The target was a thioredoxin-dependent peroxiredoxin from Bacillota.

Target sequence: MSLSEKLQSYREESLSKKNEEDKSIMLETAENLRKLEIEKNALKEGDKIPAFKLKNAIGETIKIYDVLSKGPIIINFYRGAWCPYCNLEIAAYQEVLPEIKKRGAHLVAISPELPDITMTLKEKHALEFEILSDTDNMVAKEFGLVFKLEDKLVALYKKMGIDLVVSQGNRNSELPIPATYVVDTNGIIKLSYLNSDYTKRLEPMDAINALD

Starting nanobody, numbered sequentially along the chain: DVQLVESGGGLVQAGGSLRLSCAASGFRLRIEWLYWGRQAPGKGREWVSGIALADRFTAYASSVKGRFTISRDNAKNTLYLQMNNLKPEDTALYYCAKGKDYGFFFEHTDNFDYWGQGTQVTVSS

A model of the two together, with the target as the first chain:
């Protein structure tokens, strides 16, 4: 089953279990985000990525251009360990990691979550690639990926057991639009995928194919 | 094999306290979304409490908030529910549950993936 099929199946199951009020909030806020067209201003194919450094799950500083000096990179921005779609995507990347390595490339995943939470995600999926903590979404903002959640969605998330203050260590109520970038050794984006619908993700093999 | 075994239930007078335990095997508690649920006679299953996100997050049903405390001991792979100031309406079969690998609606038992057989708590007036 492809990642897209798993994501669609989970979405259908999840929506079928929500009461109409909660479903309406989720669908309305998703549509409002789509109308903002944030992706128009995001970094895209042909752009050069900024230099940045971020902490990994064990607190070590990872400089992105040091990684890039060793080969191309697939960069995956995700929302957090609380997000089921992110969990499915991260697990799918772990399954194809040997294909990424075979092409001399590296994979890094980036979210605004604190390092101890990223460590729990790494442990849960036995991940063998770097997971970086983008405190306050500083890097995601440079990529043009960040939006602020509507208050009613923040309230719904808390009802569902999701507290972004706890997971991110700030009160900004911000998330990145999930995005995948394939970047060559010169720092140039060869493929960009982002969709304001957070339930949709690029197939990992499509990212890998862009390395060719 | 995933197994969850509850203990610590019993008969207690109103106003009393009990501490429930849930011994887990087949997975590590630390990395999972974990819950307590309960089922009173003649009623559906009710979500009671949850813990997640490296223990940074805990949540409680409004009916038990301030009286119940969820915790876990990762070294013993054991989940706990400390129940204080018990009321007759707390009488139920209490069970612990592991959430789905990628689902986490805390306040709805439909997200429970595995659960134990439960331990009976009976609160007399």
């Amino acid at each position: 089953m492809s990642l897209s099929e798993k994501l669609q199946s989970y979405r259908e199951e999840s929506l079928s279990k929500k009461n109409e009020e909660d479903k309406s909030i989720m669908l309305e806020t998703a549509e409002n985000l789509r109308k903002l067209e944030i992706e128009k201003n995001a970094l895209k194919e042909g752009d050069k990525i900024p230099a940045f450094k971020l902490k990994n799950a064990i607190g070590e500083t990872i400089k992105i251009y040091d990684v890039l000096s060793k080969g191309p990179i697939i960069i995956n921005f995700y929302r957090g360990a609380w997000c089921p779609y992110c969990n499915l995507e991260i697990a799918a990347y772990q399954e194809v990691l040997p294909e990424i390595k075979k092409r001399g490339a590296h994979l890094v995943a980036i979210s605004p979550e604190l390092p101890d939470i990223t460590m729990t995600l790494k442990e849960k999926h036995a991940l063998e690639f770097e997971i970086l903590s983008d405190t306050d979404n500083m890097v995601a903002k440079e990529f043009g990926l960040v939006f602020k959640l509507e208050d009613k969605l923040v309230a719904l998330y808390k009802k569902m057991g999701i507290d972004l203050v706890v997971s991110q260590g700030n009160r900004n109520s911000e998330l990145p639009i999930p995005a995948t970038y394939v970047v060559d050794t010169n720092g140039i984006i060869k493929l960009s995928y982002l969709n304001s619908d957070y339930t949709k993700r690029l197939e990992p093999m499509d990212a890998i194919n862009a390395l060719d | 094999d995933v197994q969850l075994v509850e203990s610590g239930g019993g008969l207690v007078q109103a106003g009393g306290s009990l501490r429930l335990s849930c011994a887990a095997s087949g997975f590590r508690l630390r990395i999972e979304w974990l819950y307590w649920g309960r089922q009173a006679p003649g009623k559906g299953r009710e979500w009671v409490s949850g813990i997640a996100l490296a223990d940074r997050f805990t949540a409680y049903a409004s009916s038990v908030k301030g009286r119940f405390t969820i915790s876990r001991d990762n070294a013993k792979n054991t989940l706990y529910l400390q129940m204080n100031n018990l009321k007759p309406e707390d009488t139920a079969l209490y069970y612990c549950a592991k959430g789905k690998d990628y689902g986490f609606f805390f306040e709805h038992t439909d997200n429970f993936d595995y659960w134990g057989q439960g331990t009976q708590v009976t609160v007399s007036s």

All structures and changes in binding were computational predictions, not measurements.

The Arg28Tyr mutant, altered in the binder's CDR1, was predicted to match the starting design. Arg28 had only grazed target Glu123, and the tyrosine found no lasting contact, so little was lost or gained. The starting sequence remained the working design.

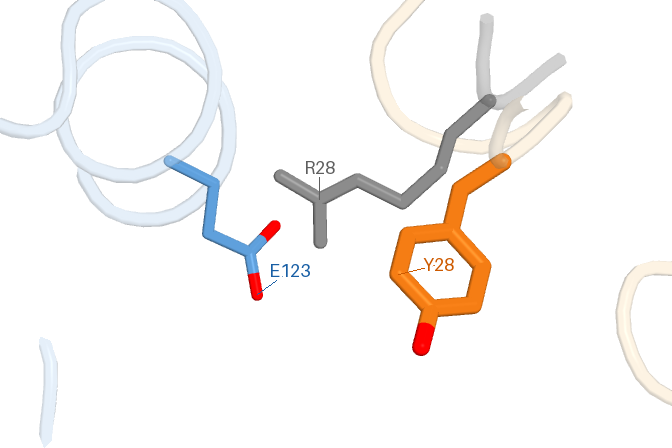
Arg28Tyr near target Glu123, with the old side chain in gray, the new one in orange and the target in blue. Here and below, any dashes link polar atoms that lie close in one sampled model; only those that persist from model to model count as bonds in the text.

In the Arg56Tyr/Phe105Glu mutant, the predicted hold on the target was essentially unchanged. In CDR2, Tyr56 replaced a salt bridge to target Asp116 with a hydrogen bond and still lay against Ile117 and Val166. In CDR3, Phe105 had rested on target Lys18 and Met160, whereas Glu105 formed a salt bridge with Lys18 and hydrogen bonds to Tyr10 and Ser14. The new polar contacts may have offset the losses, and neither mutation was kept.

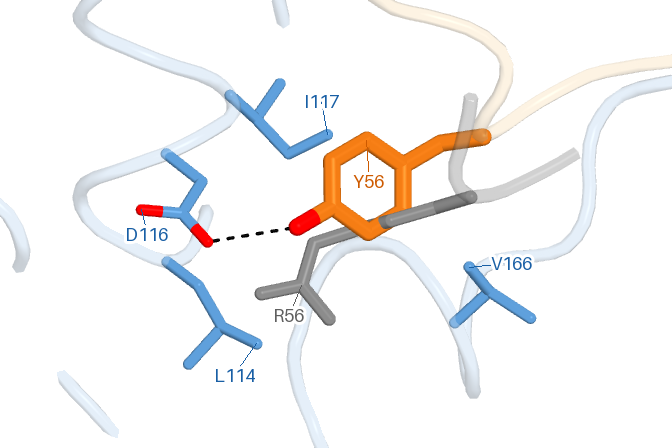
Arg56Tyr beside target Leu114, Asp116, Ile117 and Val166.

The CDR1 mutation Arg30Ser left modelled binding much as it was and was not adopted. Serine gave up a salt bridge with target Glu123 and merely brushed Thr120. That ion pair apparently contributed little, as is common where water competes for both charges.

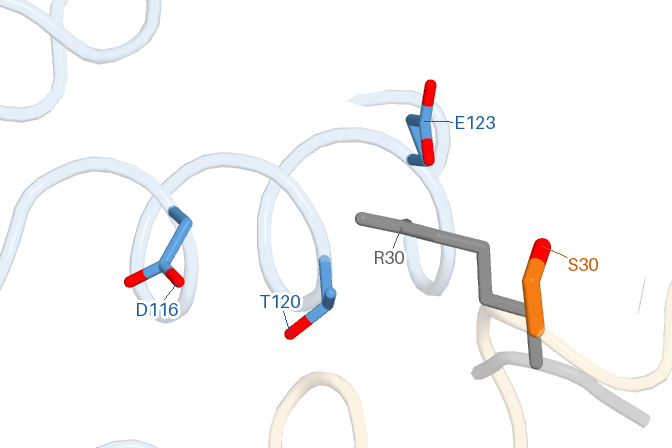
Arg30Ser with target Asp116, Thr120 and Glu123.

Trp33Met, also in CDR1, was predicted to underperform the working design and was discarded. The binder's tryptophan had lain against target Trp82, but the mutant could not be placed reliably on the target. A flexible methionine was presumably a poor substitute for the broad, rigid indole ring.

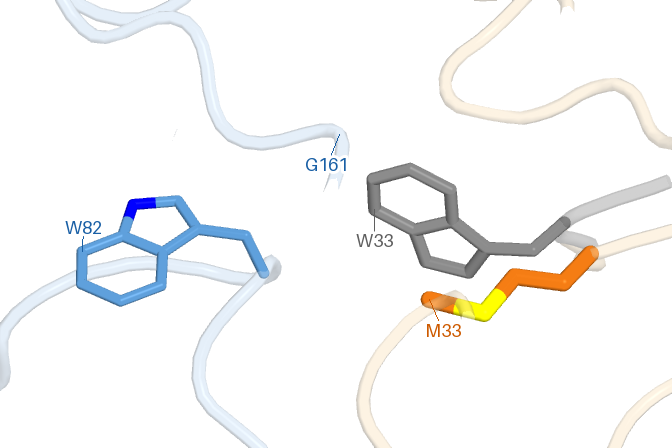
Trp33Met near target Trp82 and Gly161.

With Phe57Asn in CDR2, the binder's computed grip was about the same, and phenylalanine was retained. Its packing against target Gly161 and Asp163 dwindled to glancing contacts with asparagine. Elsewhere, binder Leu53 reached target Thr120, while binder Trp33 left target Trp82. An aromatic ring at position 57 thus seemed dispensable.

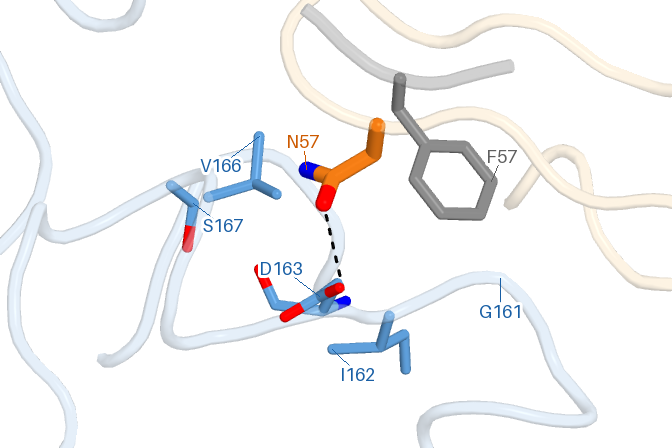
Phe57Asn among target Gly161, Ile162, Asp163, Val166 and Ser167.

The CDR2 mutation Thr58Ile strengthened predicted binding and entered the working design. Neither residue made persistent contact with the target, and the only other change was that binder Glu107 no longer rested on target Lys159. The contacts did not explain the gain.

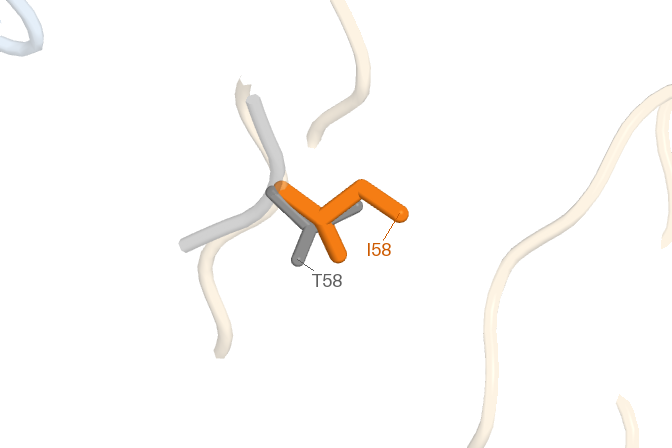
Thr58Ile, with no target residue close enough to be drawn.

Ala54His was predicted to fall short of the working design, which now carried Ile58, and was rejected. This CDR2 alanine had sat against target Asp116, whereas histidine hydrogen-bonded to the Asp116 backbone and to target Thr120. The cost of accommodating and desolvating a larger polar ring may have exceeded the value of those bonds.

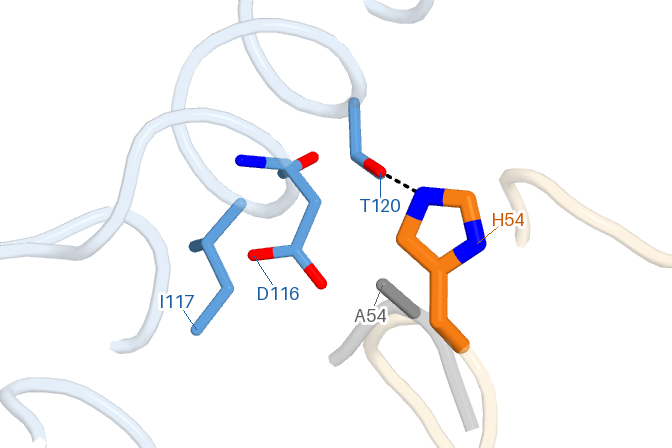
Ala54His beside target Asp116, Ile117 and Thr120.

In the Leu53Asn mutant, the modelled hold on the target was far weaker, so leucine stayed. Leu53 had made a hydrophobic contact from CDR2 to target Ile117, and with asparagine no dependable binding orientation emerged. Because the two side chains are similar in size, the loss pointed to a need for nonpolar character here.

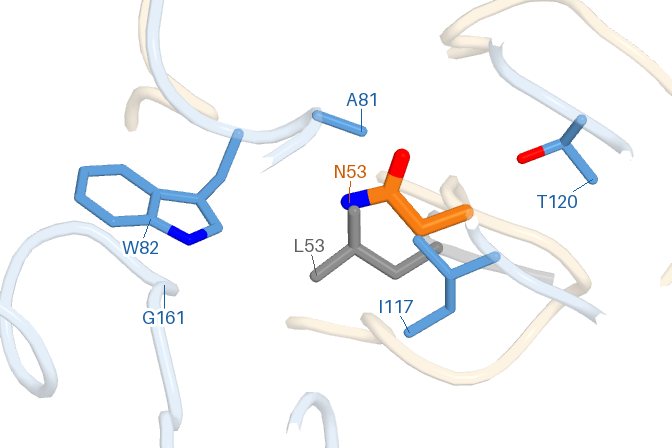
Leu53Asn with target Ala81, Trp82, Ile117, Thr120 and Gly161.

In CDR1, Arg28Gln made no appreciable difference to predicted binding and was set aside. In the model of the current working design, Arg28 formed a salt bridge with target Glu123, while glutamine had no stable partner. As at binder position 30, pairing with this glutamate appeared to be worth little.

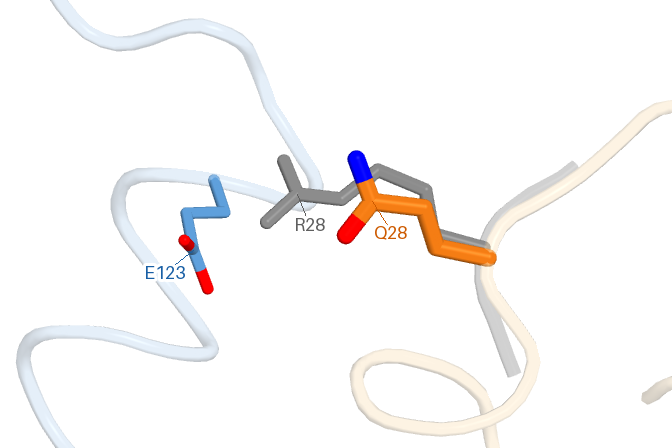
Arg28Gln near target Glu123.

The CDR3 double mutant Glu107Gln/Thr109Val outperformed the working design in the predictions, and both mutations were carried forward. Neither original residue had engaged the target consistently. Gln107 now hydrogen-bonded to the backbone of target Lys159 and Met160, while Val109 still lacked a steady contact. Binder Glu32 also gained a salt bridge with target Lys124, and binder Arg56 a hydrogen bond to the backbone of target Val166. An amide can donate hydrogen bonds to backbone carbonyls, which a carboxylate cannot, but the gain could not be assigned to either mutation alone.

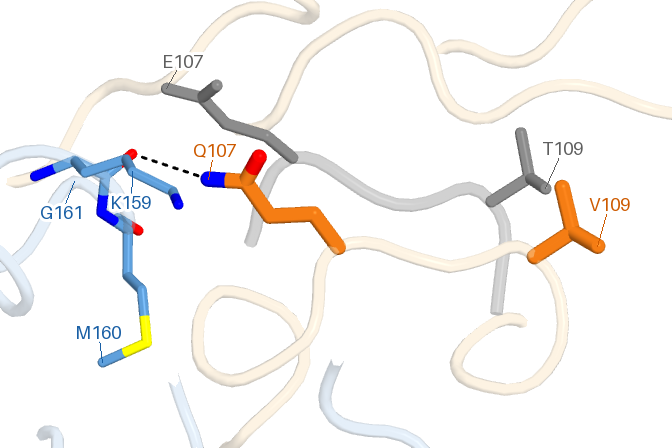
Glu107Gln/Thr109Val with target Lys159, Met160 and Gly161.

In the Glu32Tyr mutant, the binder was expected to hold the target less tightly, and glutamate was kept. Tyrosine reduced the CDR1 salt bridge with target Lys124 to simple packing, and binder Arg56 and Phe57 lost contacts with the target's Val166 backbone and Trp82, respectively. Unlike the ion pairs with target Glu123, this one seemed to matter.

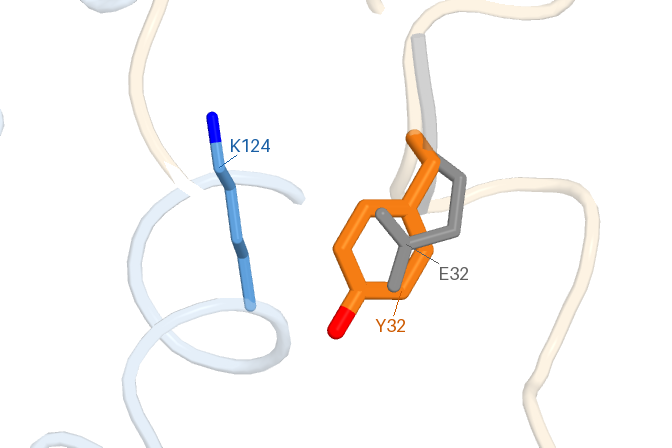
Glu32Tyr beside target Lys124.

The neighbouring mutation Ile31Tyr greatly weakened computed binding and was dropped. Isoleucine had touched target Glu123, and tyrosine touched both Glu123 and Lys124, but the salt bridge from binder Glu32 to that lysine disappeared. The bulky ring may have displaced the ion pair, although the larger penalty than for Glu32Tyr suggested some further cost, such as crowding.

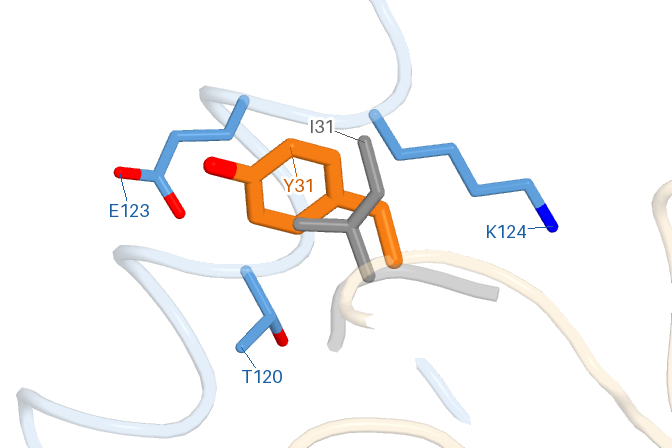
Ile31Tyr against target Thr120, Glu123 and Lys124.

Phe105Thr/Phe106Ser was predicted to perform far below the working design and was not kept. In CDR3, Phe105 had made a backbone hydrogen bond to target Lys18 and nestled among Met26, Trp82, Met160 and Ile162, while Phe106 lay along target Lys17. With two small polar residues in their place, the binder's position became uncertain. Loss of hydrophobic surface was the likely cause, though the share of each ring was unresolved.

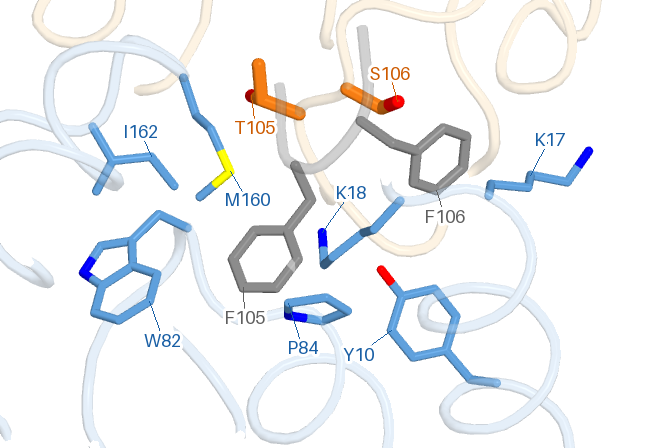
Phe105Thr/Phe106Ser laid onto the earlier design's pose, with target Tyr10, Lys17, Lys18, Trp82, Pro84, Met160 and Ile162.

In the Ile31Val mutant, predicted affinity was about the same, and isoleucine remained. Valine kept the contact with target Glu123 and, like tyrosine, added one with Lys124, but it spared the salt bridge made by binder Glu32. A compact, branched aliphatic side chain therefore appeared sufficient.

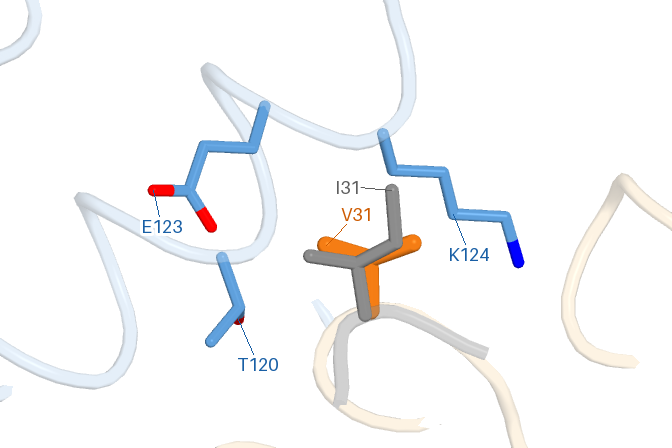
Ile31Val against target Thr120, Glu123 and Lys124.

The CDR2 mutation Ala52Gly greatly strengthened predicted binding and joined the working design. Neither residue had a sustained contact with the target, but the adjacent Leu53 exchanged target Ala81 and Trp82 for the helical residues Thr120 and Leu121. Binder Ile31 also reached Thr120, while binder Phe57 left target Ile162. Removing a methyl group, or allowing more backbone freedom, may have let the loop settle against this helix.

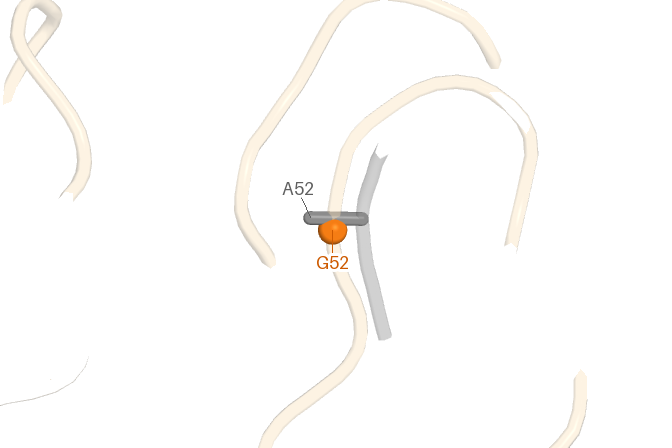
Ala52Gly, with no target residue near enough to be shown.

Tyr102Pro, in CDR3, fell far behind the working design in modelled binding and was rejected. Tyrosine had fitted against target Tyr10, Pro84 and Leu88, whereas proline maintained no contact. The binder also shifted, separating its Glu32 from target Lys124, its Trp33 from Trp82 and its Leu53 from Thr120. Both the missing aromatic ring and proline's constrained backbone could have contributed.

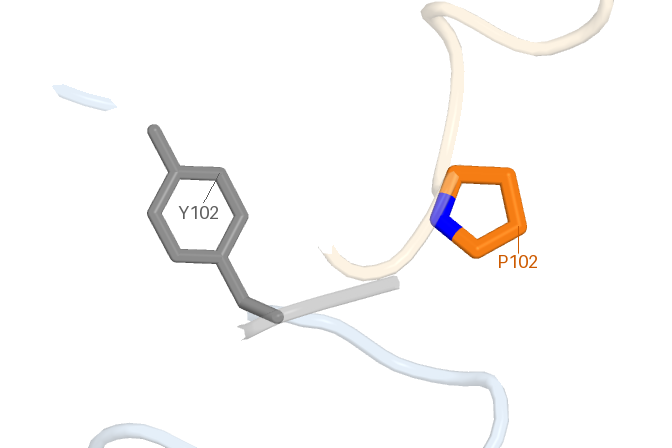
Tyr102Pro, with the old binder laid onto the new pose and no target residue close enough to be drawn.

In the Tyr102Asp mutant, the computed hold on the target was far weaker, and tyrosine was retained. Aspartate still touched target Tyr10 but not Pro84 or Leu88, and binder Leu53 and His108 lost their packing on target Leu121 and Lys17, respectively. Since aspartate lacks proline's backbone constraint, the simplest reading of both mutants was that this largely nonpolar patch needed a large ring to cover it.

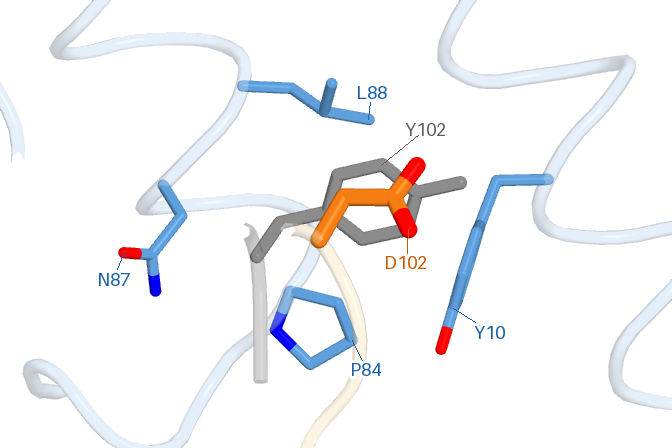
Tyr102Asp with target Tyr10, Pro84, Asn87 and Leu88.

The best design overall was Ala52Gly/Thr58Ile/Glu107Gln/Thr109Val. It was predicted to bind far better than the starting nanobody, and its interface was modelled with confidence.

Final sequence: DVQLVESGGGLVQAGGSLRLSCAASGFRLRIEWLYWGRQAPGKGREWVSGIGLADRFIAYASSVKGRFTISRDNAKNTLYLQMNNLKPEDTALYYCAKGKDYGFFFQHVDNFDYWGQGTQVTVSS

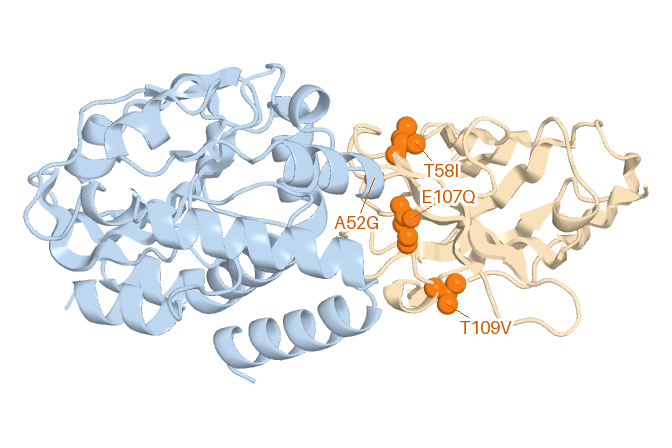
The final complex, with the target in pale blue, the binder in pale orange and the side chains that differ from the start as orange spheres.

Taken together, the predictions favored a binder anchored by aromatic and aliphatic side chains: Tyr102 against target Tyr10, Pro84 and Leu88, Trp33 against target Trp82, and Leu53 against target Thr120, Leu121 and Lys124. They also favored keeping hydrophobic bulk within the Phe105 and Phe106 pair, which in the final model met target Met160, Tyr10 and Ser14, although glutamate at 105 was tolerated alongside Arg56Tyr. The charge with the clearest support was binder Glu32, paired with target Lys124 and flanked by a compact isoleucine or valine at 31. By contrast, binder Arg28, Arg30 and Phe57 could each be replaced at little predicted cost.

The modelled gains came with glycine at 52, isoleucine at 58 and the combination of Gln107 and Val109. None of these was among the final model's direct contacts, so they may have acted by shaping the loops. The predictions disfavored tyrosine at binder position 31 or 32, methionine at 33, asparagine at 53, histidine at 54, proline or aspartate at 102, and small polar residues at both 105 and 106.